A phenylalanine on a β-strand lies at the heart of this site on the gamma subunit of a bacterial 2-oxoacid:ferredoxin oxidoreductase. We follow a ranked series of variants of a 68-residue helical minibinder that sits over it. Every structure and binding outcome here is computed, not measured.

Target: MENDLLKLIIAGSGGQGILFIGRLLAHAVMLTGKEVTWFPSYGAEIRGGTASCTVIISDEMVASPVIQKPDALIIMNKASLEKFENRLKTGGLLIMNQSLIKTAPQRSDIEVIAVKANDIAEEIGDSRVANVVMLGVLIGKTGMPDMDITLRALREIIPLEKQSMLTVNETALKRGIKEVDSKSQCS

Starting binder: MEEFLRIVREVFRENGMERFFEDFKFYNKRMFEKVYKMLKKEAKSEEDFRRLIREKFEDIVKKILAEN

This is the structural model for those sequences.
Amino acid sequence: MENDLLKLIIAGSGGQGILFIGRLLAHAVMLTGKEVTWFPSYGAEIRGGTASCTVIISDEMVASPVIQKPDALIIMNKASLEKFENRLKTGGLLIMNQSLIKTAPQRSDIEVIAVKANDIAEEIGDSRVANVVMLGVLIGKTGMPDMDITLRALREIIPLEKQSMLTVNETALKRGIKEVDSKSQCS
Amino acid sequence: MEEFLRIVREVFRENGMERFFEDFKFYNKRMFEKVYKMLKKEAKSEEDFRRLIREKFEDIVKKILAEN
């Protein structure tokens, strides 16, 4: 039995900021004092290729970043859904980008949150933050890490010359959290 | 620990992942410390220690890359 709090795979195409939100989450978790691992993966140098990363959050030391059956998936495009859907544990959480994925997942034994992340990013006024909206959905669903620590992580990882982007990233995170509240209101 | 990290970096380089090594090191620092201690305890010689490091991280990298 593993004592991991969350085993997460984030996947999409290059240019969708997959590695950034994985790094942000790992950094924020590190600041909480919990054990974290992070491993980036994708076809090197190929723009538009598949990108993914794994994040493990745990109360106990972790000896490997390898995930066999994730607890949660953040999936930004159809190719990644097809690649990773079957690895999700029974009862696991699939957060999928409905802006780019028009098909339903094949699994019926999982929880699905479909989010129009690109549409939401455009409403915010910055198409680059669709990835952050998706991370916000995860934070809203799991309740961790808290917003103050996540914003500190943002300040620590965003270059000094781009610190003006903090507000739009905070807005994107909050919009992702709000999507969880609106989805649950229909049950 | 310096030799341990050098070997892991080389495994990353051999698999086209070297540009990610510094971030990987930073965010997995505690995992590295745990793995270092485990392998040092297991190893029967300095040469055996180097082999165990390479085997561990080649397995990790190849499993993750192969599953993508």
């Amino acid at each position: 039995m593993e004592n991991d709090l969350l085993k997460l795979i984030i996947a999409g195409s290059g240019g969708q900021g997959i590695l950034f939100i994985g790094r942000l989450l790992a950094h924020a978790v590190m600041l909480t004092g919990k054990e974290v691992t992070w491993f980036p993966s994708y076809g090197a140098e190929i723009r538009g290729g598949t990108a993914s990363c794994t994040v493990i959050i745990s109360d106990e030391m972790v000896a490997s970043p390898v995930i066999q059956k994730p607890d949660a998936l953040i999936i930004m495009n159809k190719a990644s859904l097809e690649k990773f859907e079957n690895r999700l544990k029974t009862g696991g959480l699939l957060i999928m980008n409905q802006s780019l994925i028009k098909t339903a997942p094949q699994r019926s034994d999982i929880e699905v949150i479909a989010v129009k992340a690109n549409d939401i990013a455009e409403e915010i006024g910055d198409s680059r933050v669709a990835n952050v909206v998706m991370l916000g959905v995860l934070i809203g669903k799991t309740g961790m890490p808290d917003m103050d620590i996540t914003l500190r992580a943002l300040r620590e990882i965003i270059p000094l010359e781009k610190q003006s982007m903090l507000t739009v990233n905070e807005t994107a995170l909050k919009r992702g959290i709000k999507e969880v509240d609106s989805k649950s209101q229909c049950s | 620990m310096e030799e341990f990290l050098r070997i892991v970096r080389e495994v990353f380089r051999e698999n086209g992942m070297e540009r990610f090594f510094e971030d990987f090191k930073f965010y997995n620092k505690r995992m590295f410390e745990k793995v270092y201690k485990m392998l040092k305890k297991e190893a029967k010689s300095e040469e055996d220690f180097r082999r165990l490091i390479r085997e561990k991280f080649e397995d990790i990298v190849k499993k993750i890359l192969a599953e993508n």

That phenylalanine is target F39, initially surrounded by binder F12, M17, F24, I60, V61 and I64. The binder's second helix also reaches target R23, H27 and W38, while its third meets the target loop carrying P65 and V66. Each trial makes substitutions in the working design, the best binder so far.

## Trial 1: F24K, R30P, E67D, N68D

Suppose you might order this variant. Does it bind better or worse than the start?

Prediction: Worse; binding drops.

The variant cannot be placed reliably, so we have only the old contacts. Binder F24 touches target F39, binder R30 and E67 pair with target E35 and R87, and binder N68 hydrogen-bonds to target S41 and S52. Burying a lysine or putting proline in a helix could each be costly.

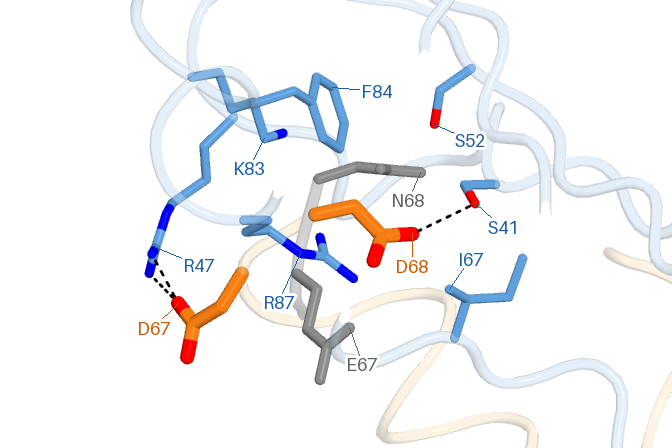
N68D and E67D, with old side chains gray and new ones orange, near target S41, S52 and R87 in blue. Only one of the repeated predictions is pictured each time, with dashes for its possible hydrogen bonds; the text counts only contacts that most of the models share.

## Trial 2: N68D

What should we expect from N68D alone?

Prediction: Probably unchanged binding.

At the binder's tail, aspartate keeps the hydrogen bonds to target S41, S52 and K83 and adds a salt bridge to K83, while binder E67 loses its packing against target R87. This substitution alone does not account for the previous drop.

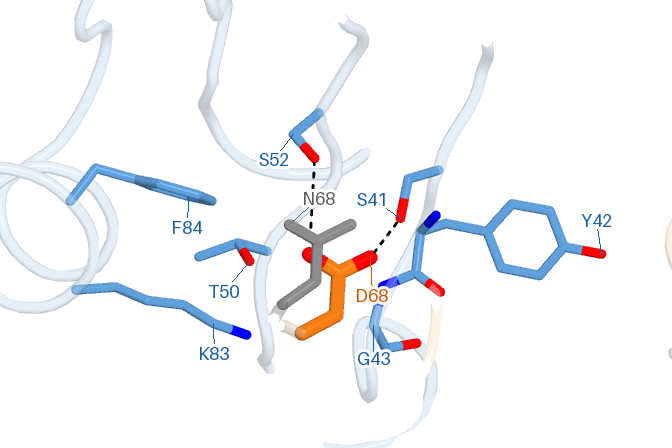
N68D beside target S41, S52 and K83.

## Trial 3: K34I

Is the K34I variant worse at binding than the working design?

Prediction: No, they are comparable.

On helix 2, isoleucine still rests against target M61 and A63, but cannot make lysine's hydrogen bond to the M61 backbone. That bond appears dispensable here.

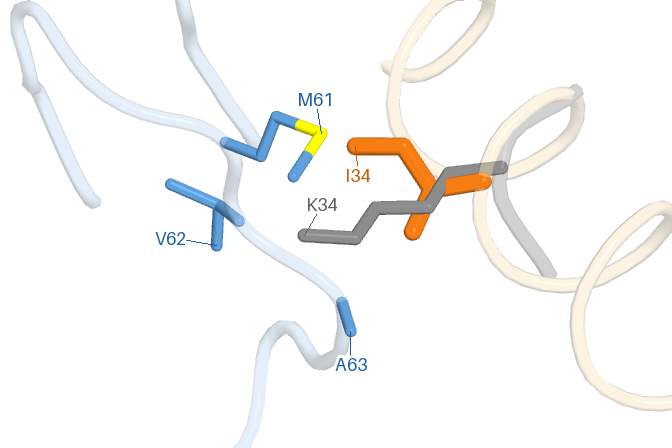
K34I beside target M61, V62 and A63.

## Trial 4: E67M

Does E67M enhance binding?

Prediction: No, binding is unaltered.

Near the end of helix 3, a salt bridge to target R87 gives way to packing against target I9, T54 and F84. Binder D23 also loses its salt bridge to target R23. The gains and losses may cancel, and the start remains the working design.

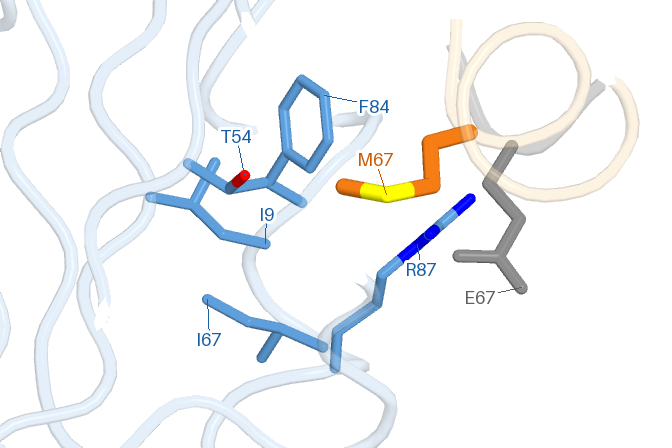
E67M among target I9, T54, F84 and R87.

## Trial 5: I64Q

True or false: the I64Q variant and the working design bind about equally?

Prediction: False; the variant binds far better.

Isoleucine on helix 3 lies against target F39, P65 and V66. Glutamine keeps contact with F39, reaches target S41 and hydrogen-bonds to the F39 backbone. Its longer side chain, unbranched near the helix, may fit this stretch better, with the amide satisfying an exposed backbone group. I64Q is carried forward.

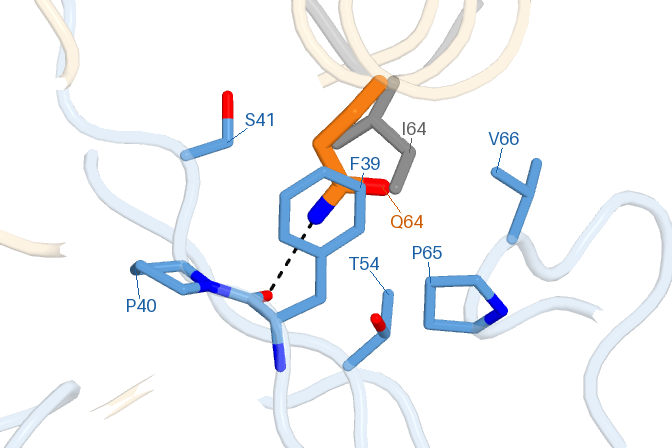
I64Q among target F39, S41, P65 and V66.

## Trial 6: F24L, R30E, M31L, I60A

Would ordering this combination get you a stronger or a weaker binder?

Prediction: A far weaker one.

No dependable pose emerges. In the working design, F24, M31 and I60 all touch target P65, and binder R30 pairs with target E35. Reshaping that nonpolar cluster and bringing like charges together are both plausible costs.

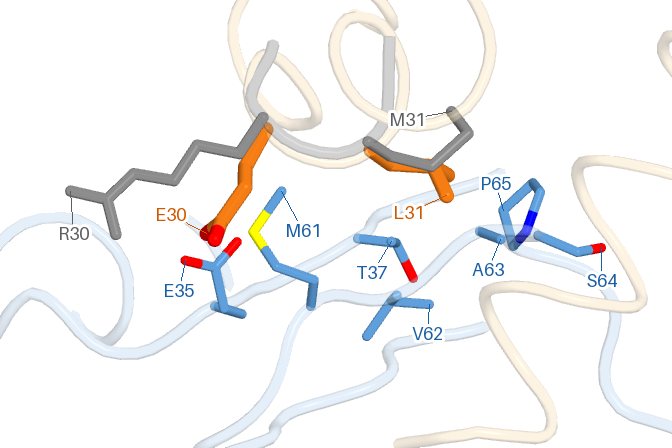
M31L and R30E, laid onto the earlier design's pose, near target E35, T37 and P65.

## Trial 7: F26L, K34R, R50E, Q64M

What is the expected outcome of these substitutions?

Prediction: Probably diminished binding.

Binder M64 touches target F39 and V66 but lacks glutamine's bond to the F39 backbone, and binder R34 lacks lysine's bond to the backbone of target M61. Binder L26 still meets target M30, while position 50 stays off the interface. The lost bonds may contribute, but no substitution is isolated.

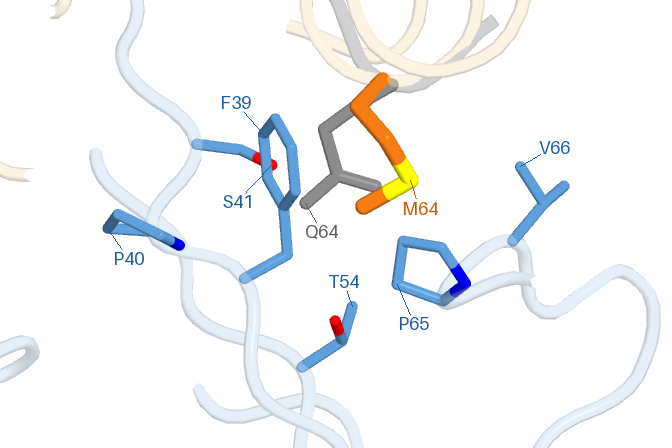
Q64M near target F39, S41 and V66.

## Trial 8: F20I, Y27N, K34I, L65K

Does this variant bind worse than the working design?

Prediction: Yes, far worse.

Binder Y27 spans target R23, A26, H27, M30 and W38, hydrogen-bonding to R23 and H27; the small asparagine reaches only W38. F20I gives up target L19, K34I keeps only target M61, and L65K removes a glancing contact. Losing aromatic cover over the target helix is a likely cause.

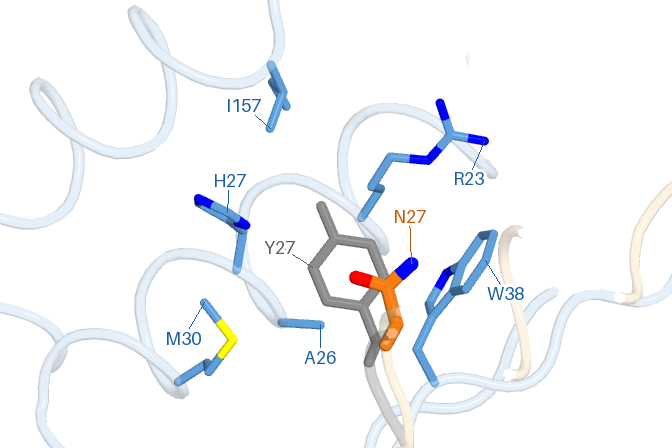
Y27N facing target R23, H27, M30 and W38.

## Trial 9: K56L, I60V, Q64L, E67I

Do these helix 3 substitutions enhance binding?

Prediction: No, they reduce it sharply.

The new contacts are unknown because the placement is uncertain. Nonpolar side chains cannot reproduce binder Q64's bond to the target F39 backbone or binder E67's salt bridge to target R87, and valine at 60 has less reach. More β-branched residues might also destabilize the helix.

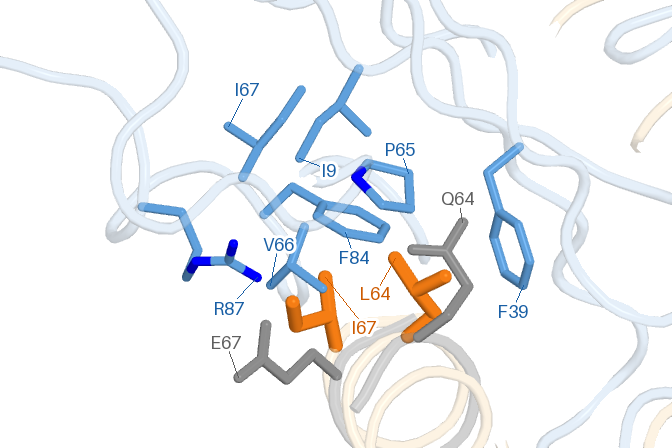
Q64L and E67I near target F39, V66, F84 and R87.

## Trial 10: F24V, F26Y, K63I, Q64E

This variant and the working design bind about equally: true or false?

Prediction: False; the variant binds better.

Binder V24 settles against target W38, F39 and P40, where phenylalanine meets F39 and P65. Binder Y26 adds target H27, while binder I63 only grazes target V66. Binder E64 stays on target F39 without the hydrogen bond, and its own backbone bonds to target S41. Better seating of helix 2 may explain the gain. All four substitutions are carried forward.

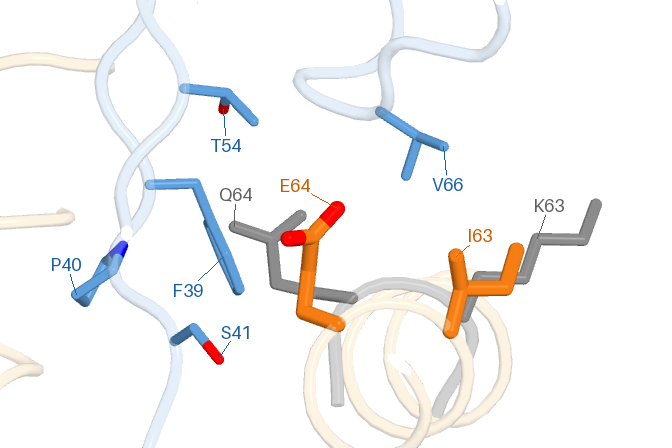
Q64E and K63I near target F39, S41 and V66.

## Trial 11: K34I, K56I, I60L, I63L

Before ordering this one, would you expect better or worse binding than the new working design?

Prediction: Worse; binding drops steeply.

There is no trustworthy pose to inspect. In the working design, K56 hydrogen-bonds to the backbone of target A63, and binder I60 fits against target F39, P65 and V66. Losing the lysine or changing the shape at 60 could matter; K34I alone is neutral in trial 3.

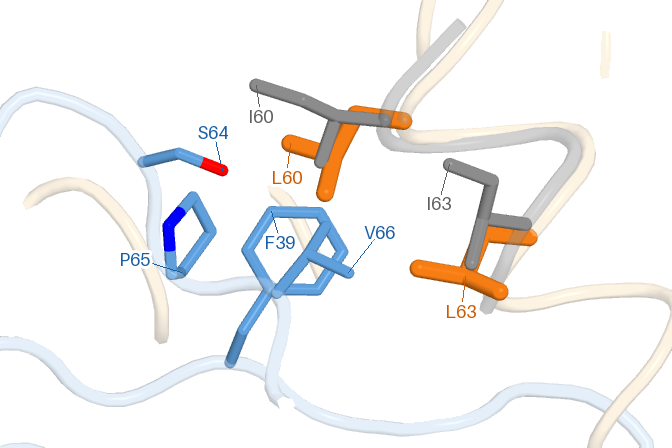
I60L and I63L, laid onto the earlier design's pose, near target F39, P65 and V66.

## Trial 12: M31V, K34R, I60V, E64Y

What outcome do you expect from this set?

Prediction: Probably much diminished binding.

Binder Y64 gains hydrogen bonds to target T54 and the P65 backbone, and binder R34 pairs with target E35. But M31V abandons target T37, A63 and P65, and I60V abandons target P65 and V66. New polar contacts apparently cannot repay the thinner packing along this loop.

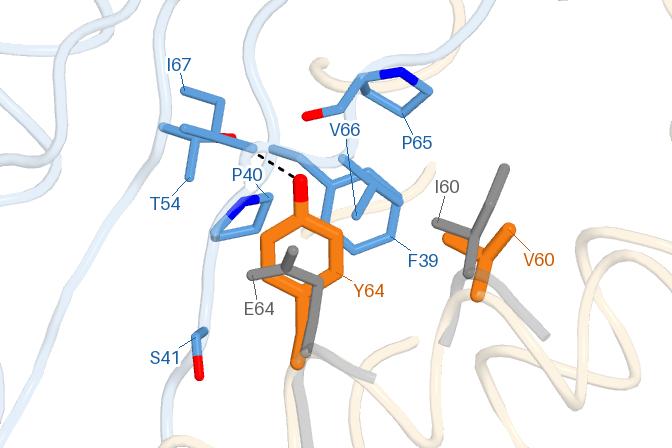
E64Y and I60V among target F39, T54, P65 and V66.

## Trial 13: Y26F, F57I, E64Q, E67L

Is this variant a poorer binder than the working design?

Prediction: No, it is better.

Binder Q64 adds a hydrogen bond to target T54, and E67L trades the salt bridge with target R87 for packing against target S41 and F84. Binder F26 keeps tyrosine's contacts, and position 57 makes no lasting contact with the target. The end of helix 3 may fit more snugly, though no single substitution can take the credit. The whole set enters the working design.

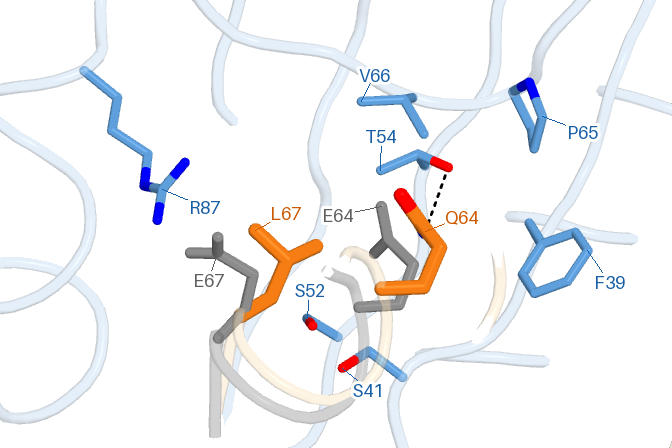
E64Q and E67L near target F39, S41, T54 and R87.

## Trial 14: R9E, K29Q, R50E, L67M

Does this combination strengthen binding?

Prediction: No, it stays about the same.

Binder positions 9, 29 and 50 hold no steady target contact before or after. At 67, methionine keeps target F84 and exchanges target S41 for I9 and T54, suggesting that either nonpolar side chain serves.

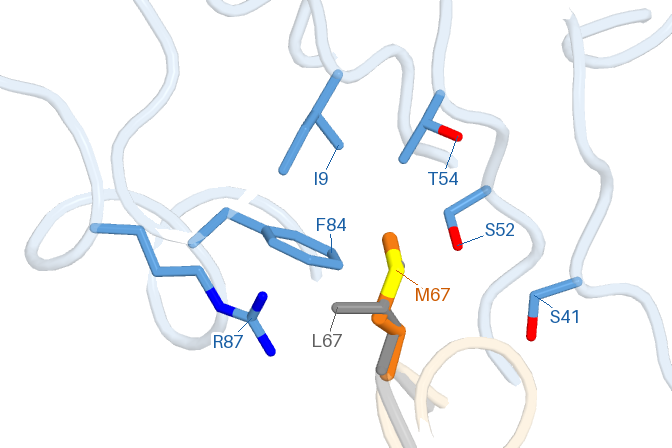
L67M among target I9, S41, T54 and F84.

## Trial 15: K37R, K56R, E58S, Q64M

True or false: these substitutions leave binding about equal?

Prediction: True, about equal.

Binder M64 replaces the hydrogen bond to target T54 with packing against T54 and V66. Binder R37 reaches target M61, binder R56 bonds to the target A63 backbone, and position 58 stays clear. Compare trial 7: either these arginines compensate, or position 64 can do without a polar tip in this setting.

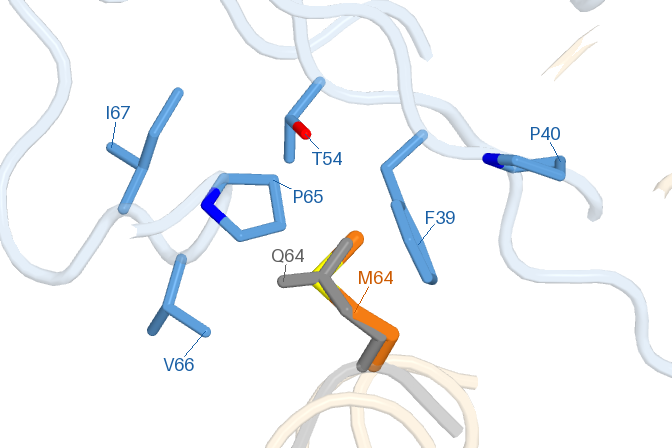
Q64M beside target F39, T54 and V66.

## Trial 16: R19V

If you order R19V, do you get better or worse binding?

Prediction: Neither; it is about the same.

Arginine, early in helix 2, leans on target Y42, and valine lets that contact go. It seems to contribute little, perhaps because binder F20 also covers that ring.

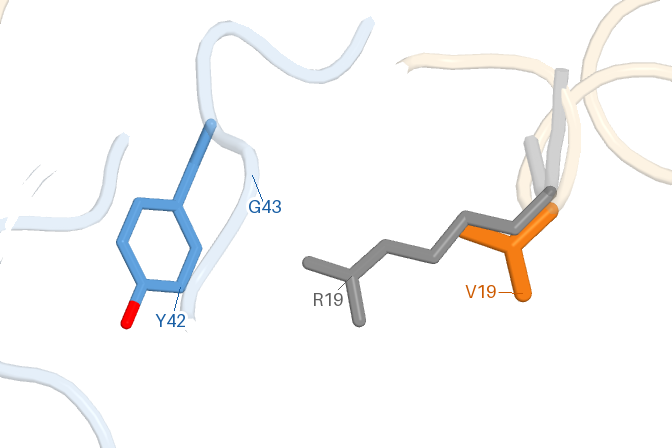
R19V near target Y42 and G43.

## Trial 17: R19P

What should R19P do to binding?

Prediction: Probably leave it unchanged.

Proline also gives up target Y42. Elsewhere, binder Q64 regains its bond to the target F39 backbone, while binder L67 loses its packing. Proline is often tolerated in a helix's first turn, which may apply here.

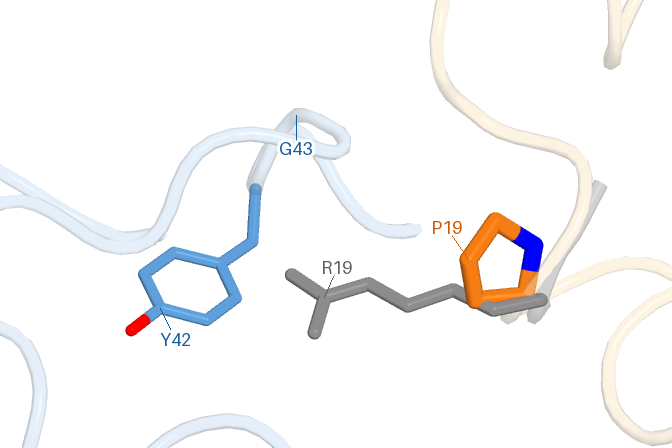
R19P near target Y42 and G43.

## What this target wants

The best design overall comes from trial 13. It carries F24V, F57I, K63I, I64Q and E67L, and is predicted to bind far better than the start, with a confidently modelled interface.

Final binder: MEEFLRIVREVFRENGMERFFEDVKFYNKRMFEKVYKMLKKEAKSEEDFRRLIREKIEDIVKIQLALN

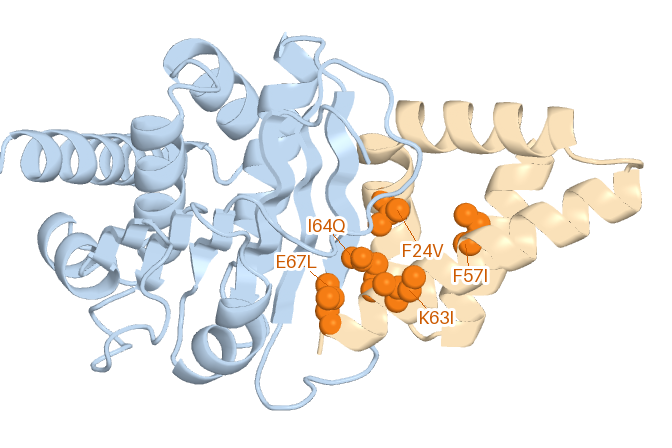
The final complex, with the target pale blue, the binder pale orange and side chains that differ from the start as orange spheres.

The predictions favor a nonpolar collar around target F39, supplied by binder F12, M17, V24 and I60, with binder M31 and I60 covering the loop around target P65. They also favor aromatic residues at binder 20 and 27 against the target helix, and the best design retains R30 opposite target E35. These preferences are inferred from contacts and grouped substitutions.

The clearest single preference is glutamine over isoleucine at binder 64, where it can both pack and hydrogen-bond, although glutamate and methionine are accommodated in some combinations. Leucine or methionine suits binder 67 beside target F84, and binder 19, 34 and 68 tolerate the single substitutions tried.

The predictions disfavor combinations that shrink binder 20, 27 or 31, replace I60, or put proline or glutamate at 30. Adding hydrophobic residues wholesale to helix 3 also fares poorly.